# Building a minibinder against the tryptophan face of a PilZ domain protein

The feature that stands out on this face of the target is a tryptophan, the only one in the chain, sitting in a loop. The target is a PilZ domain-containing protein from Marinobacter, and the binder is an 80-residue minibinder.

Target sequence: MKPVAKPNLRNQQRVDVATKITIEKPDGCCLTCSVSNMSRTGVMVSCDQETIKELIPDQRAPAPGSWISVKTRFSVPVIPTQPVSVIADGNIVHMRRIARDEFQVGIQFAEFEGNGFDYVDRYVGKLLSDARNPA

Starting design: DDDDDDDAASLDRRAYALMRFLMKKARRFRRAKRRNANASRISRARRALFNFLQRFRRFARENGREDAEEIFWAFASFLQ

This is the structural model for those sequences.
């Protein structure tokens, strides 16, 4: 590990997932979006223009001084027959339009409630392992 | 609201100590992963590292450090 001498600029490994996520802003605004992919440190979500207007009212690309704090809630199928709920604080750090009515929003996880990180870690790890060893 | 230079130097020393502790945790995690320890042990170590990274990130922001994100992502590679 070399945090100061050689910072690691690679993004975290991401897995494609198809699940819903609820995003709650501090003002009580609560929106549901689709997750496109996930890593141990964050999610990338897709949302339409109506949702982005509520989520990022000025529609400016987020900057470190202007990140939007959110609370996220989503389910991961750590248990095949019973997905578990994950609740995590996070920040909206990325926004990009990728189609006429489709936006990509990046959320970095901060603090997880309970065992949330463990659930995400196990799920992402399983999917990454499956990708290396396809059936 | 803090006008004591010793307090500022103390905060820098605490941040540096936390970073050295993070390096130690990350190296232990990498060693366990390289030895292909059981998945449960690897997951616990990764969770501990992530939690410590978040505590450092929060500490850095609360104390006005602008490099909190740079440091977080420098260590984040070890979460893989």
């Amino acid at each position: 590990m070399k945090p100061v001498a050689k910072p690691n600029l690679r993004n975290q490994q991401r897995v494609d997932v198809a699940t819903k996520i609820t995003i709650e802003k501090p003002d009580g605004c609560c929106l549901t979006c689709s997750v496109s992919n996930m890593s141990r440190t964050g999610v990338m979500v897709s949302c339409d223009q109506e949702t982005i207007k509520e989520l990022i009212p000025d529609q400016r690309a987020p900057a470190p001084g202007s990140w939007i704090s959110v609370k996220t809630r989503f389910s991961v199928p750590v248990i095949p027959t019973q997905p578990v709920s994950v609740i995590a604080d996070g920040n909206i750090v990325h926004m990009r339009r990728i189609a006429r009515d489709e936006f990509q929003v990046g959320i970095q996880f901060a603090e997880f409630e309970g065992n949330g990180f463990d659930y995400v870690d196990r799920y992402v790890g399983k999917l990454l392992s499956d990708a290396r060893n396809p059936a | 609201d803090d006008d004591d230079d010793d307090d500022a130097a103390s905060l820098d020393r605490r941040a540096y100590a936390l970073m050295r502790f993070l390096m130690k945790k990350a190296r232990r995690f990498r060693r366990a992963k390289r030895r292909n320890a059981n998945a449960s042990r690897i997951s616990r170590a990764r969770r501990a590292l992530f939690n410590f990274l978040q505590r450092f990130r929060r500490f850095a922001r609360e104390n006005g450090r602008e490099d909190a994100e740079e440091i977080f992502w420098a260590f984040a590679s070890f979460l893989q």

That tryptophan is W67. Near it lie the target's P64 and G65, a strand patch with N91, V93, Q108, F109, A110 and F112, a helix with F117, D118 and D121, and loop residues Q12, Q13, R40 and T41. The binder met this surface with helices 2 and 3. From helix 2, R46 paired with D121, F50 packed against F112 and F117, and R57 hydrogen-bonded to Q108. From helix 3, E69 lay against W67 and W73 against T41 and Q108.

All the structures and binding outcomes here were computed by a prediction model; none was measured in a lab. Each mutant was compared with the working design, meaning the best one so far.

## S to R at 43, F to I at 50, R to E at 57, Q to D at 80

This mutant combined S to R at position 43, F to I at position 50, R to E at position 57 and Q to D at position 80. Predicted annotation: strongly affinity-reducing, so the working design stayed as it was. The model no longer found a placement it trusted. Before the change, F50 packed on the target's F112 and F117, while Q80 touched Q12 and Q13. Isoleucine lacks the flat aromatic ring that F50 offered those phenylalanines, which may have contributed, but four mutations arrived together and none can be singled out.

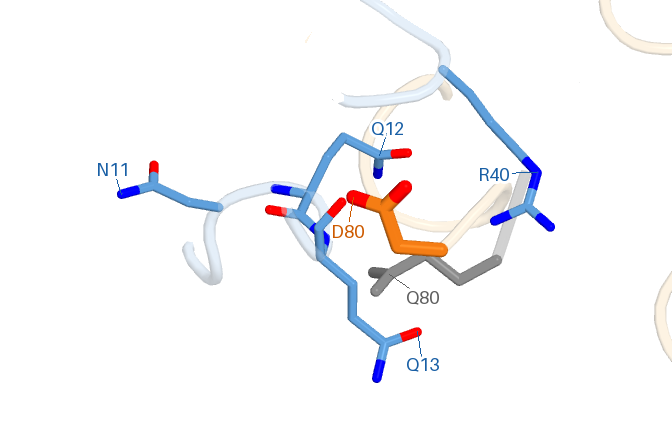
Close-up of Q to D at position 80, the mutant laid onto the earlier design's pose, with the old side chain in gray, the new one in orange and the target's N11, Q12, Q13 and R40 in blue. Each close-up shows one of several predicted models, with close polar atoms joined by dashes; the description keeps to bonds found in a majority of the models.

## L to M at 53, A to L at 68, Q to D at 80

Here L to M at position 53 and A to L at position 68 joined Q to D at position 80. Predicted binding was stronger, and all three mutations were carried forward. Positions 53 and 68 had no steady target contact before or after. At the end of helix 3, D80 kept Q80's packing on Q12 and Q13 and its hydrogen bond to the backbone of Q13, and added a salt bridge to the target's R40. Opposite charges suit each other there, a likely part of the gain, though the whole pose also shifted and W73 moved onto W67.

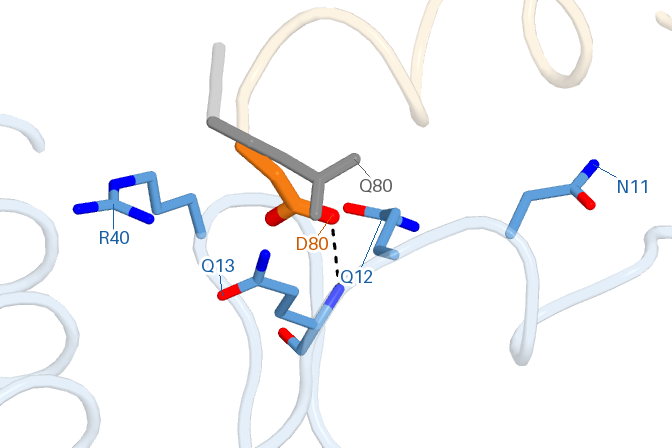
Close-up of Q to D at position 80 beside the target's N11, Q12, Q13 and R40.

## L to V at 11, Y to N at 16, A to Q at 76, L to I at 79

Two mutations fell in helix 1 (L to V at position 11, Y to N at position 16) and two in helix 3 (A to Q at position 76, L to I at position 79). Model output: improved predicted binding, and the set was kept. The helix 1 positions did not touch the target. A76 had only packed on Q12; Q76 also reached T41 and hydrogen-bonded to T41 and Q108. I79 held on to T41 and added F117. The longer, polar glutamine plausibly suits this polar patch, though its share of the gain wasn't isolated.

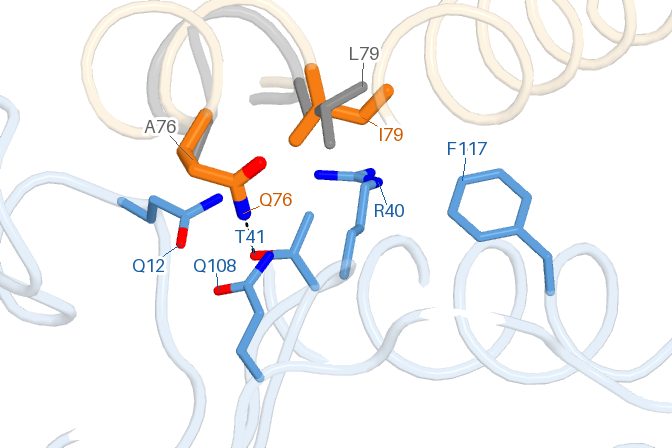
Close-up of A to Q at position 76 and L to I at position 79, with the target's Q12, R40, T41, Q108 and F117.

## R to K at 61, G to P at 64

This mutant carried R to K at position 61, late in helix 2, and G to P at position 64, in the loop after it. The computed annotation was strongly affinity-reducing, and neither mutation was kept. The model lost its confident placement. Beforehand R61 only grazed the target's N91 and G64 had no steady contact, so the contacts don't explain so large a predicted drop.

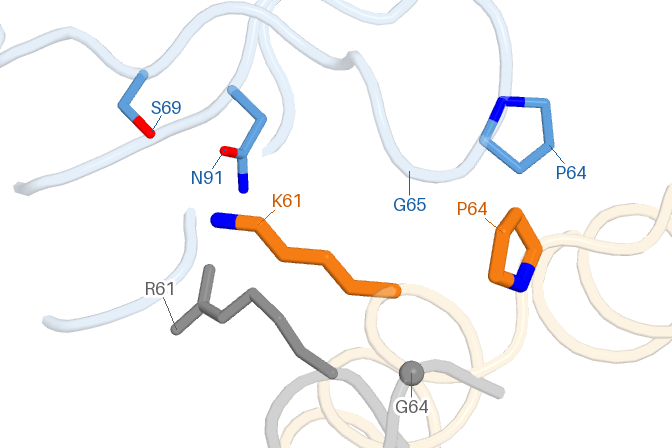
Close-up of R to K at position 61 and G to P at position 64, with the target's P64, G65, S69 and N91.

## Q to N at 54, R to K at 58, E to T at 69

The next mutant had Q to N at position 54 and R to K at position 58 in helix 2, plus E to T at position 69 in helix 3. Binding was predicted to be much weaker, and the working design stood. No trustworthy pose came back. Q54 had packed on A110, R58 had formed a salt bridge with E111, and E69 had made slight contact with G65 and W67. Asparagine is shorter than glutamine and may not have reached A110 as well, but the three mutations can't be separated.

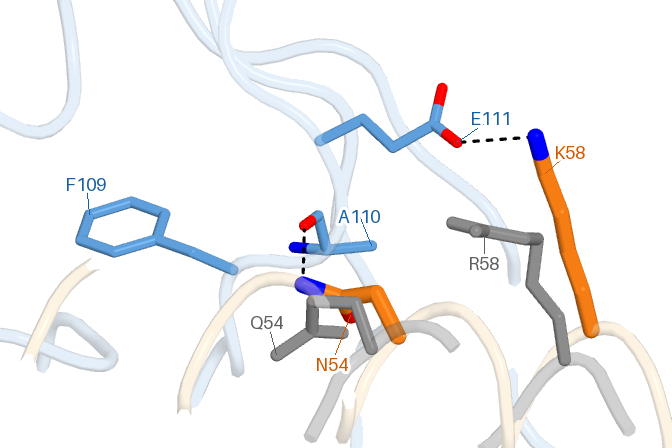
Close-up of Q to N at position 54 and R to K at position 58, with the target's F109, A110 and E111.

## R to I at 57, F to L at 72

Both R to I at position 57 and F to L at position 72 replaced residues that touched the target. Model output: improved predicted binding, and both were carried forward. R57 gave up its hydrogen bond to N91, and F72 its packing on Q108; neither replacement made a steady contact in this model. E70 gained packing on P64, while I79 left F117. On balance, the contacts don't account for the improvement.

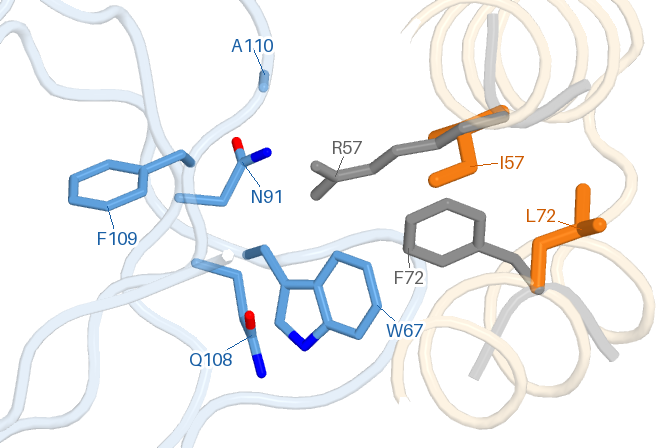
Close-up of R to I at position 57 and F to L at position 72, with the target's W67, N91, Q108, F109 and A110.

## S to D at 77

A single mutation, S to D at position 77 in helix 3, came next. The predicted annotation was affinity-reducing, and S77 stayed. Serine had made only light contact with N11 and Q12. Aspartate packed on N11, and Q76 picked up packing on Q108, but W73 lost its packing on the target's P7. That lost hydrophobic contact may be part of the cost.

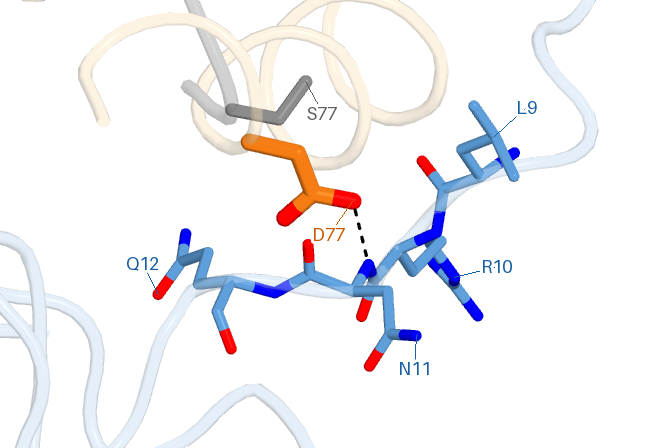
Close-up of S to D at position 77, with the target's L9, R10, N11 and Q12.

## F to H at 50, E to D at 66, E to Q at 70, I to G at 79

This mutant joined F to H at position 50 with E to D at position 66, E to Q at position 70 and I to G at position 79. Binding was predicted to be far weaker, and nothing was kept. The confident pose disappeared. By now F50 packed on T41, F109, F112 and F117, E66 on P64 and G65, E70 on P64, and I79 on R40 and T41. Histidine is more polar than phenylalanine and probably fits that greasy cluster less well, but the other three mutations may share the blame.

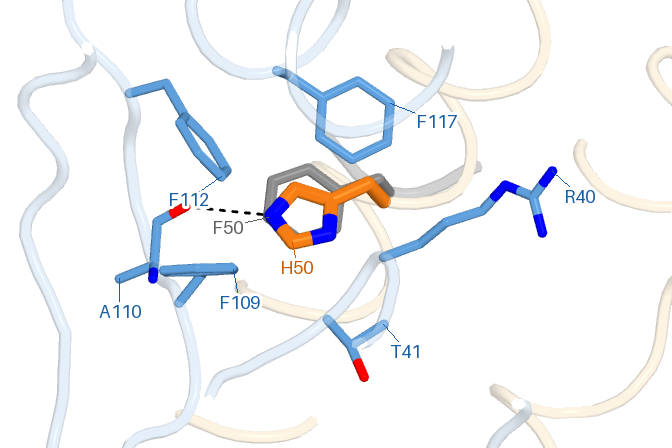
Close-up of F to H at position 50, with the target's R40, T41, F109, A110, F112 and F117.

## S to P at 10, G to P at 64

Two prolines went in, S to P at position 10 in helix 1 and G to P at position 64 in the loop. Model output: impaired predicted binding, so both were dropped. The pose survived but shifted. P64 of the binder packed on the target's G65, and L72 reached W67, yet E66 lost G65, E70 lost P64 and W73 lost Q108. Proline restricts the backbone, which may have driven the shift; which proline mattered more is unknown.

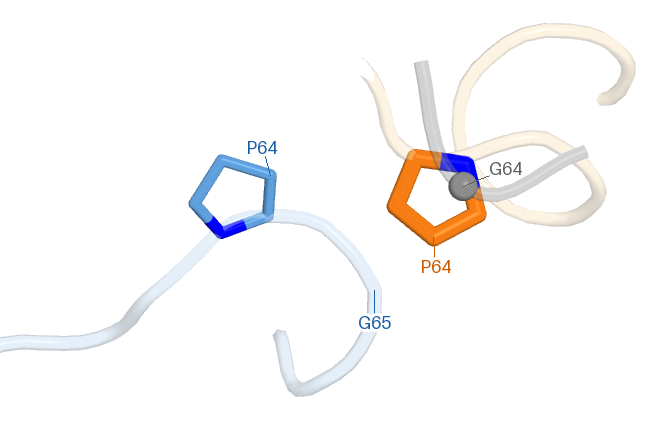
Close-up of G to P at position 64, the old binder laid onto the new pose, with the target's P64 and G65.

## E to D at 66

Tested alone, E to D at position 66 in helix 3 was annotated as affinity-reducing by prediction, and E66 stayed. Glutamate had packed on both P64 and G65; aspartate kept only P64. The neighboring E69 gained a hydrogen bond to the backbone of G65, without rescuing the result. Aspartate carries the same charge on a shorter side chain, so lost reach is the likely reason.

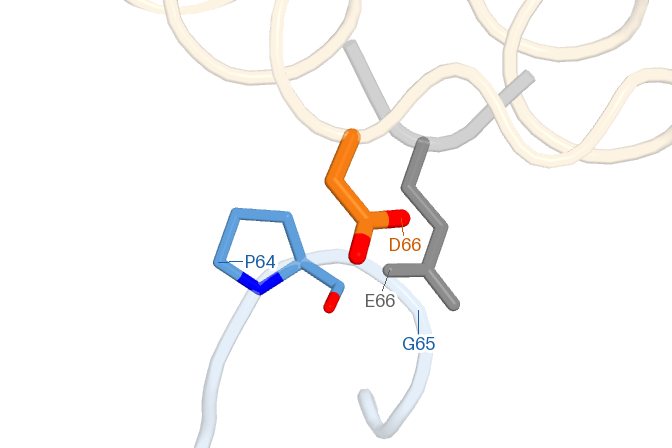
Close-up of E to D at position 66, with the target's P64 and G65.

## L to A at 49

With L to A at position 49 in helix 2, predicted binding was much weaker, and L49 was retained. This was a lone mutation at a position with no steady target contact, yet the model lost confidence in the whole pose. Leucine may be supporting the binder's own packing, where the smaller alanine would leave a gap.

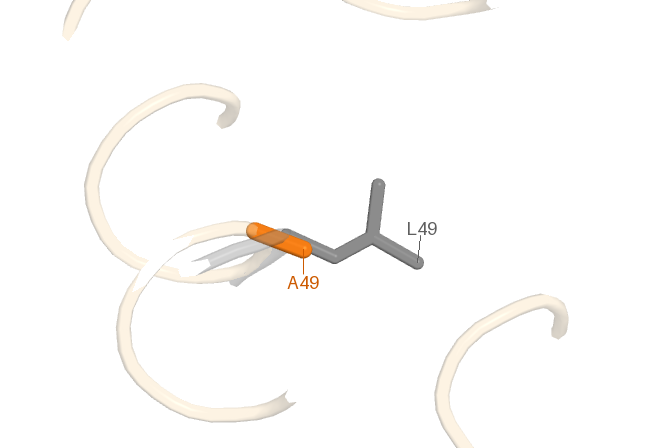
Close-up of L to A at position 49, where no target residue is close enough to be drawn.

## E to V at 69

Model output for E to V at position 69, again a lone mutation: improved predicted binding, and V69 joined the working design. E69 had only brushed G65 and W67. Valine packed on P64 and W67, and nearby E66 gained a hydrogen bond to the backbone of G65. A hydrophobic side chain probably suits the proline and tryptophan better than a charged one.

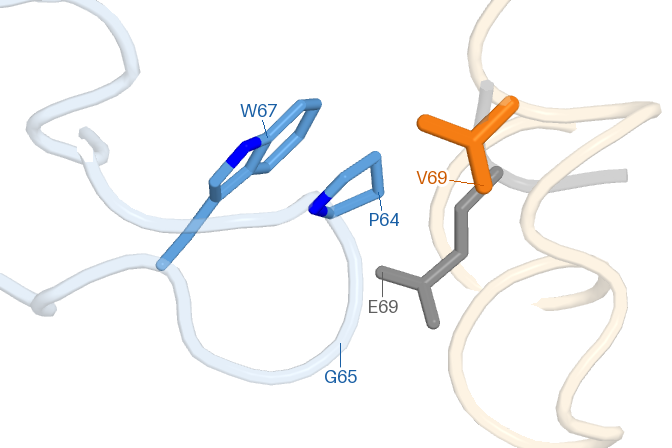
Close-up of E to V at position 69, with the target's P64, G65 and W67.

## F to H at 50, R to T at 61, F to V at 75

Next came F to H at position 50, R to T at position 61 and F to V at position 75. The predicted annotation was strongly affinity-reducing, and the working design held. No reliable pose remained. F50 had its four-residue cluster, R61 now packed on W67 and hydrogen-bonded to the backbone of P64, and F75 touched nothing on the target. Threonine is shorter and uncharged, so it probably couldn't replace R61's contacts, though the effects are entangled.

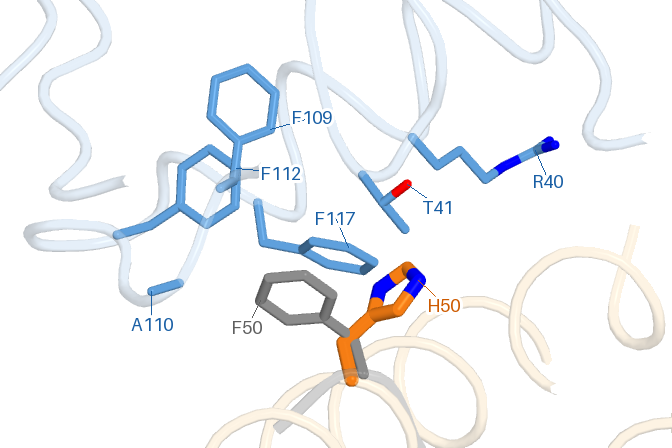
Close-up of F to H at position 50, the mutant laid onto the earlier design's pose, with the target's R40, T41, F109, A110, F112 and F117.

## Q to F at 76

After Q to F at position 76, on its own, binding was predicted to be far weaker, and Q76 stayed. The model could no longer place the binder confidently. Q76 had hydrogen-bonded to T41, packed on T41 and Q108, and met Q12 through its own backbone. Phenylalanine's side chain can't make hydrogen bonds like glutamine's, a likely handicap on this polar patch.

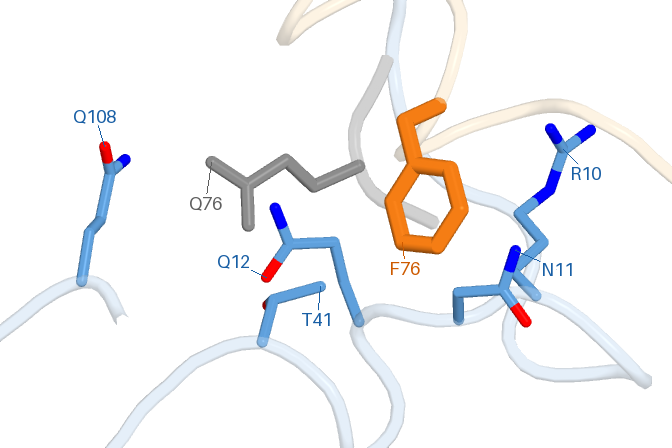
Close-up of Q to F at position 76, with the target's R10, N11, Q12, T41 and Q108.

## L to R at 18, R to K at 61, E to P at 66, S to E at 77

This mutant combined L to R at position 18, R to K at position 61, E to P at position 66 and S to E at position 77. Model output: severely impaired predicted binding, and all four were discarded. The confident pose was gone. E66 had packed on P64 and G65 and hydrogen-bonded to the backbone of G65. Proline can't offer that side-chain hydrogen bond and tends to disrupt helices, a plausible but unisolated cause.

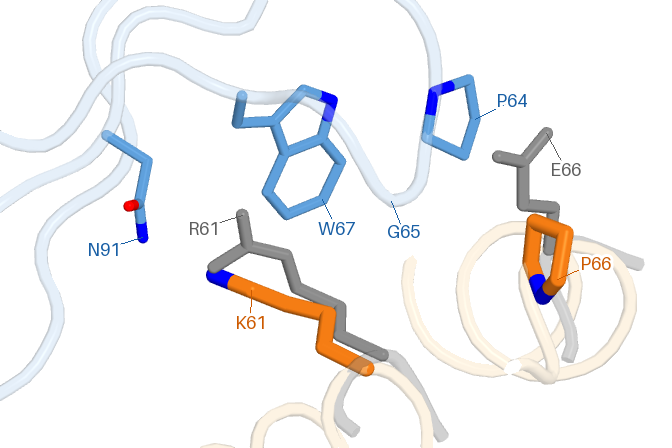
Close-up of R to K at position 61 and E to P at position 66, with the target's P64, G65, W67 and N91.

## F to L at 50, E to K at 66, W to I at 73, F to I at 75

The mutations here were F to L at position 50, E to K at position 66, W to I at position 73 and F to I at position 75. The predicted annotation was strongly affinity-reducing, and the working design was unchanged. Again no dependable pose emerged. F50 had packed on T41, F109, F112 and F117, and W73 on W67 and V93. Losing two aromatic side chains from such contacts may well have hurt, but the mutant doesn't show which loss mattered.

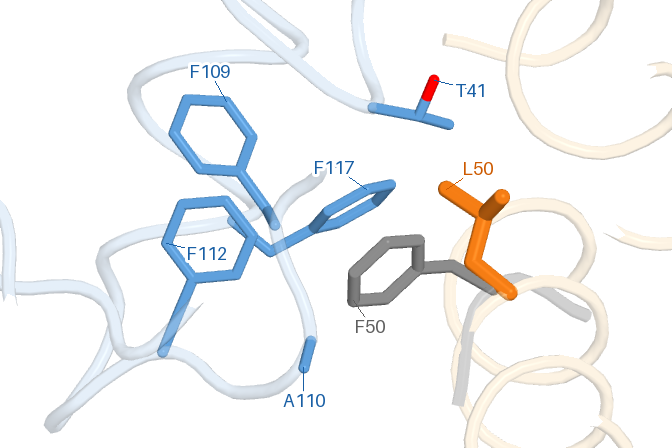
Close-up of F to L at position 50, the mutant laid onto the earlier design's pose, with the target's T41, F109, A110, F112 and F117.

## The best design

The best design was therefore the one reached with E to V at position 69, predicted to bind far better than the start.

Final design: DDDDDDDAASVDRRANALMRFLMKKARRFRRAKRRNANASRISRARRALFNFMQRFIRFARENGREDLVEILWAFQSFID

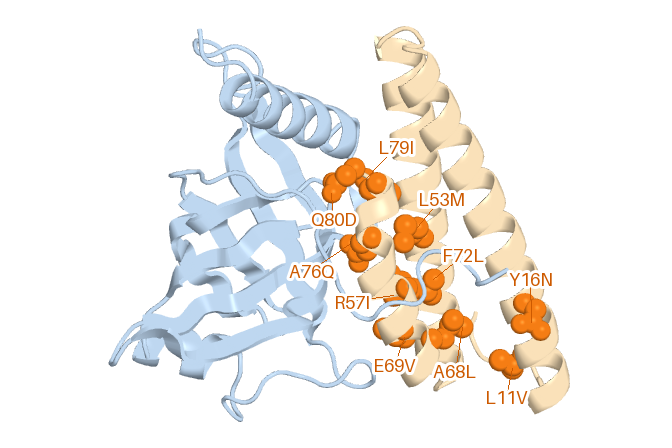
The whole final complex, target in pale blue and binder in pale orange, with the side chains that differ from the start as orange spheres.

## What this target wants from a binder

The predictions favor an aromatic at position 50, against the target's T41, F109, F112 and F117: isoleucine, leucine and histidine all appeared in failed mutants, though always in company. They also favor hydrophobic contact around W67 and P64. V69 has the clearest support, and W73 and R61 pack on W67 too, although their replacements were never tested alone.

At position 66, keep a glutamate long enough to reach G65; aspartate alone was predicted to be worse. At position 76, a glutamine suits T41, Q108 and Q12, and phenylalanine alone was predicted to be far worse. An acid at position 80 can pair with R40, while R46 and R47 face D121 and D118; those two arginines were never varied.

Avoid aspartate at position 77, and be wary of proline at position 64, which appeared only in losing pairs. Leave L49 alone even though it doesn't touch the target. And don't assume every polar contact is worth saving: R57 lost its hydrogen bond in a mutant that was predicted to improve.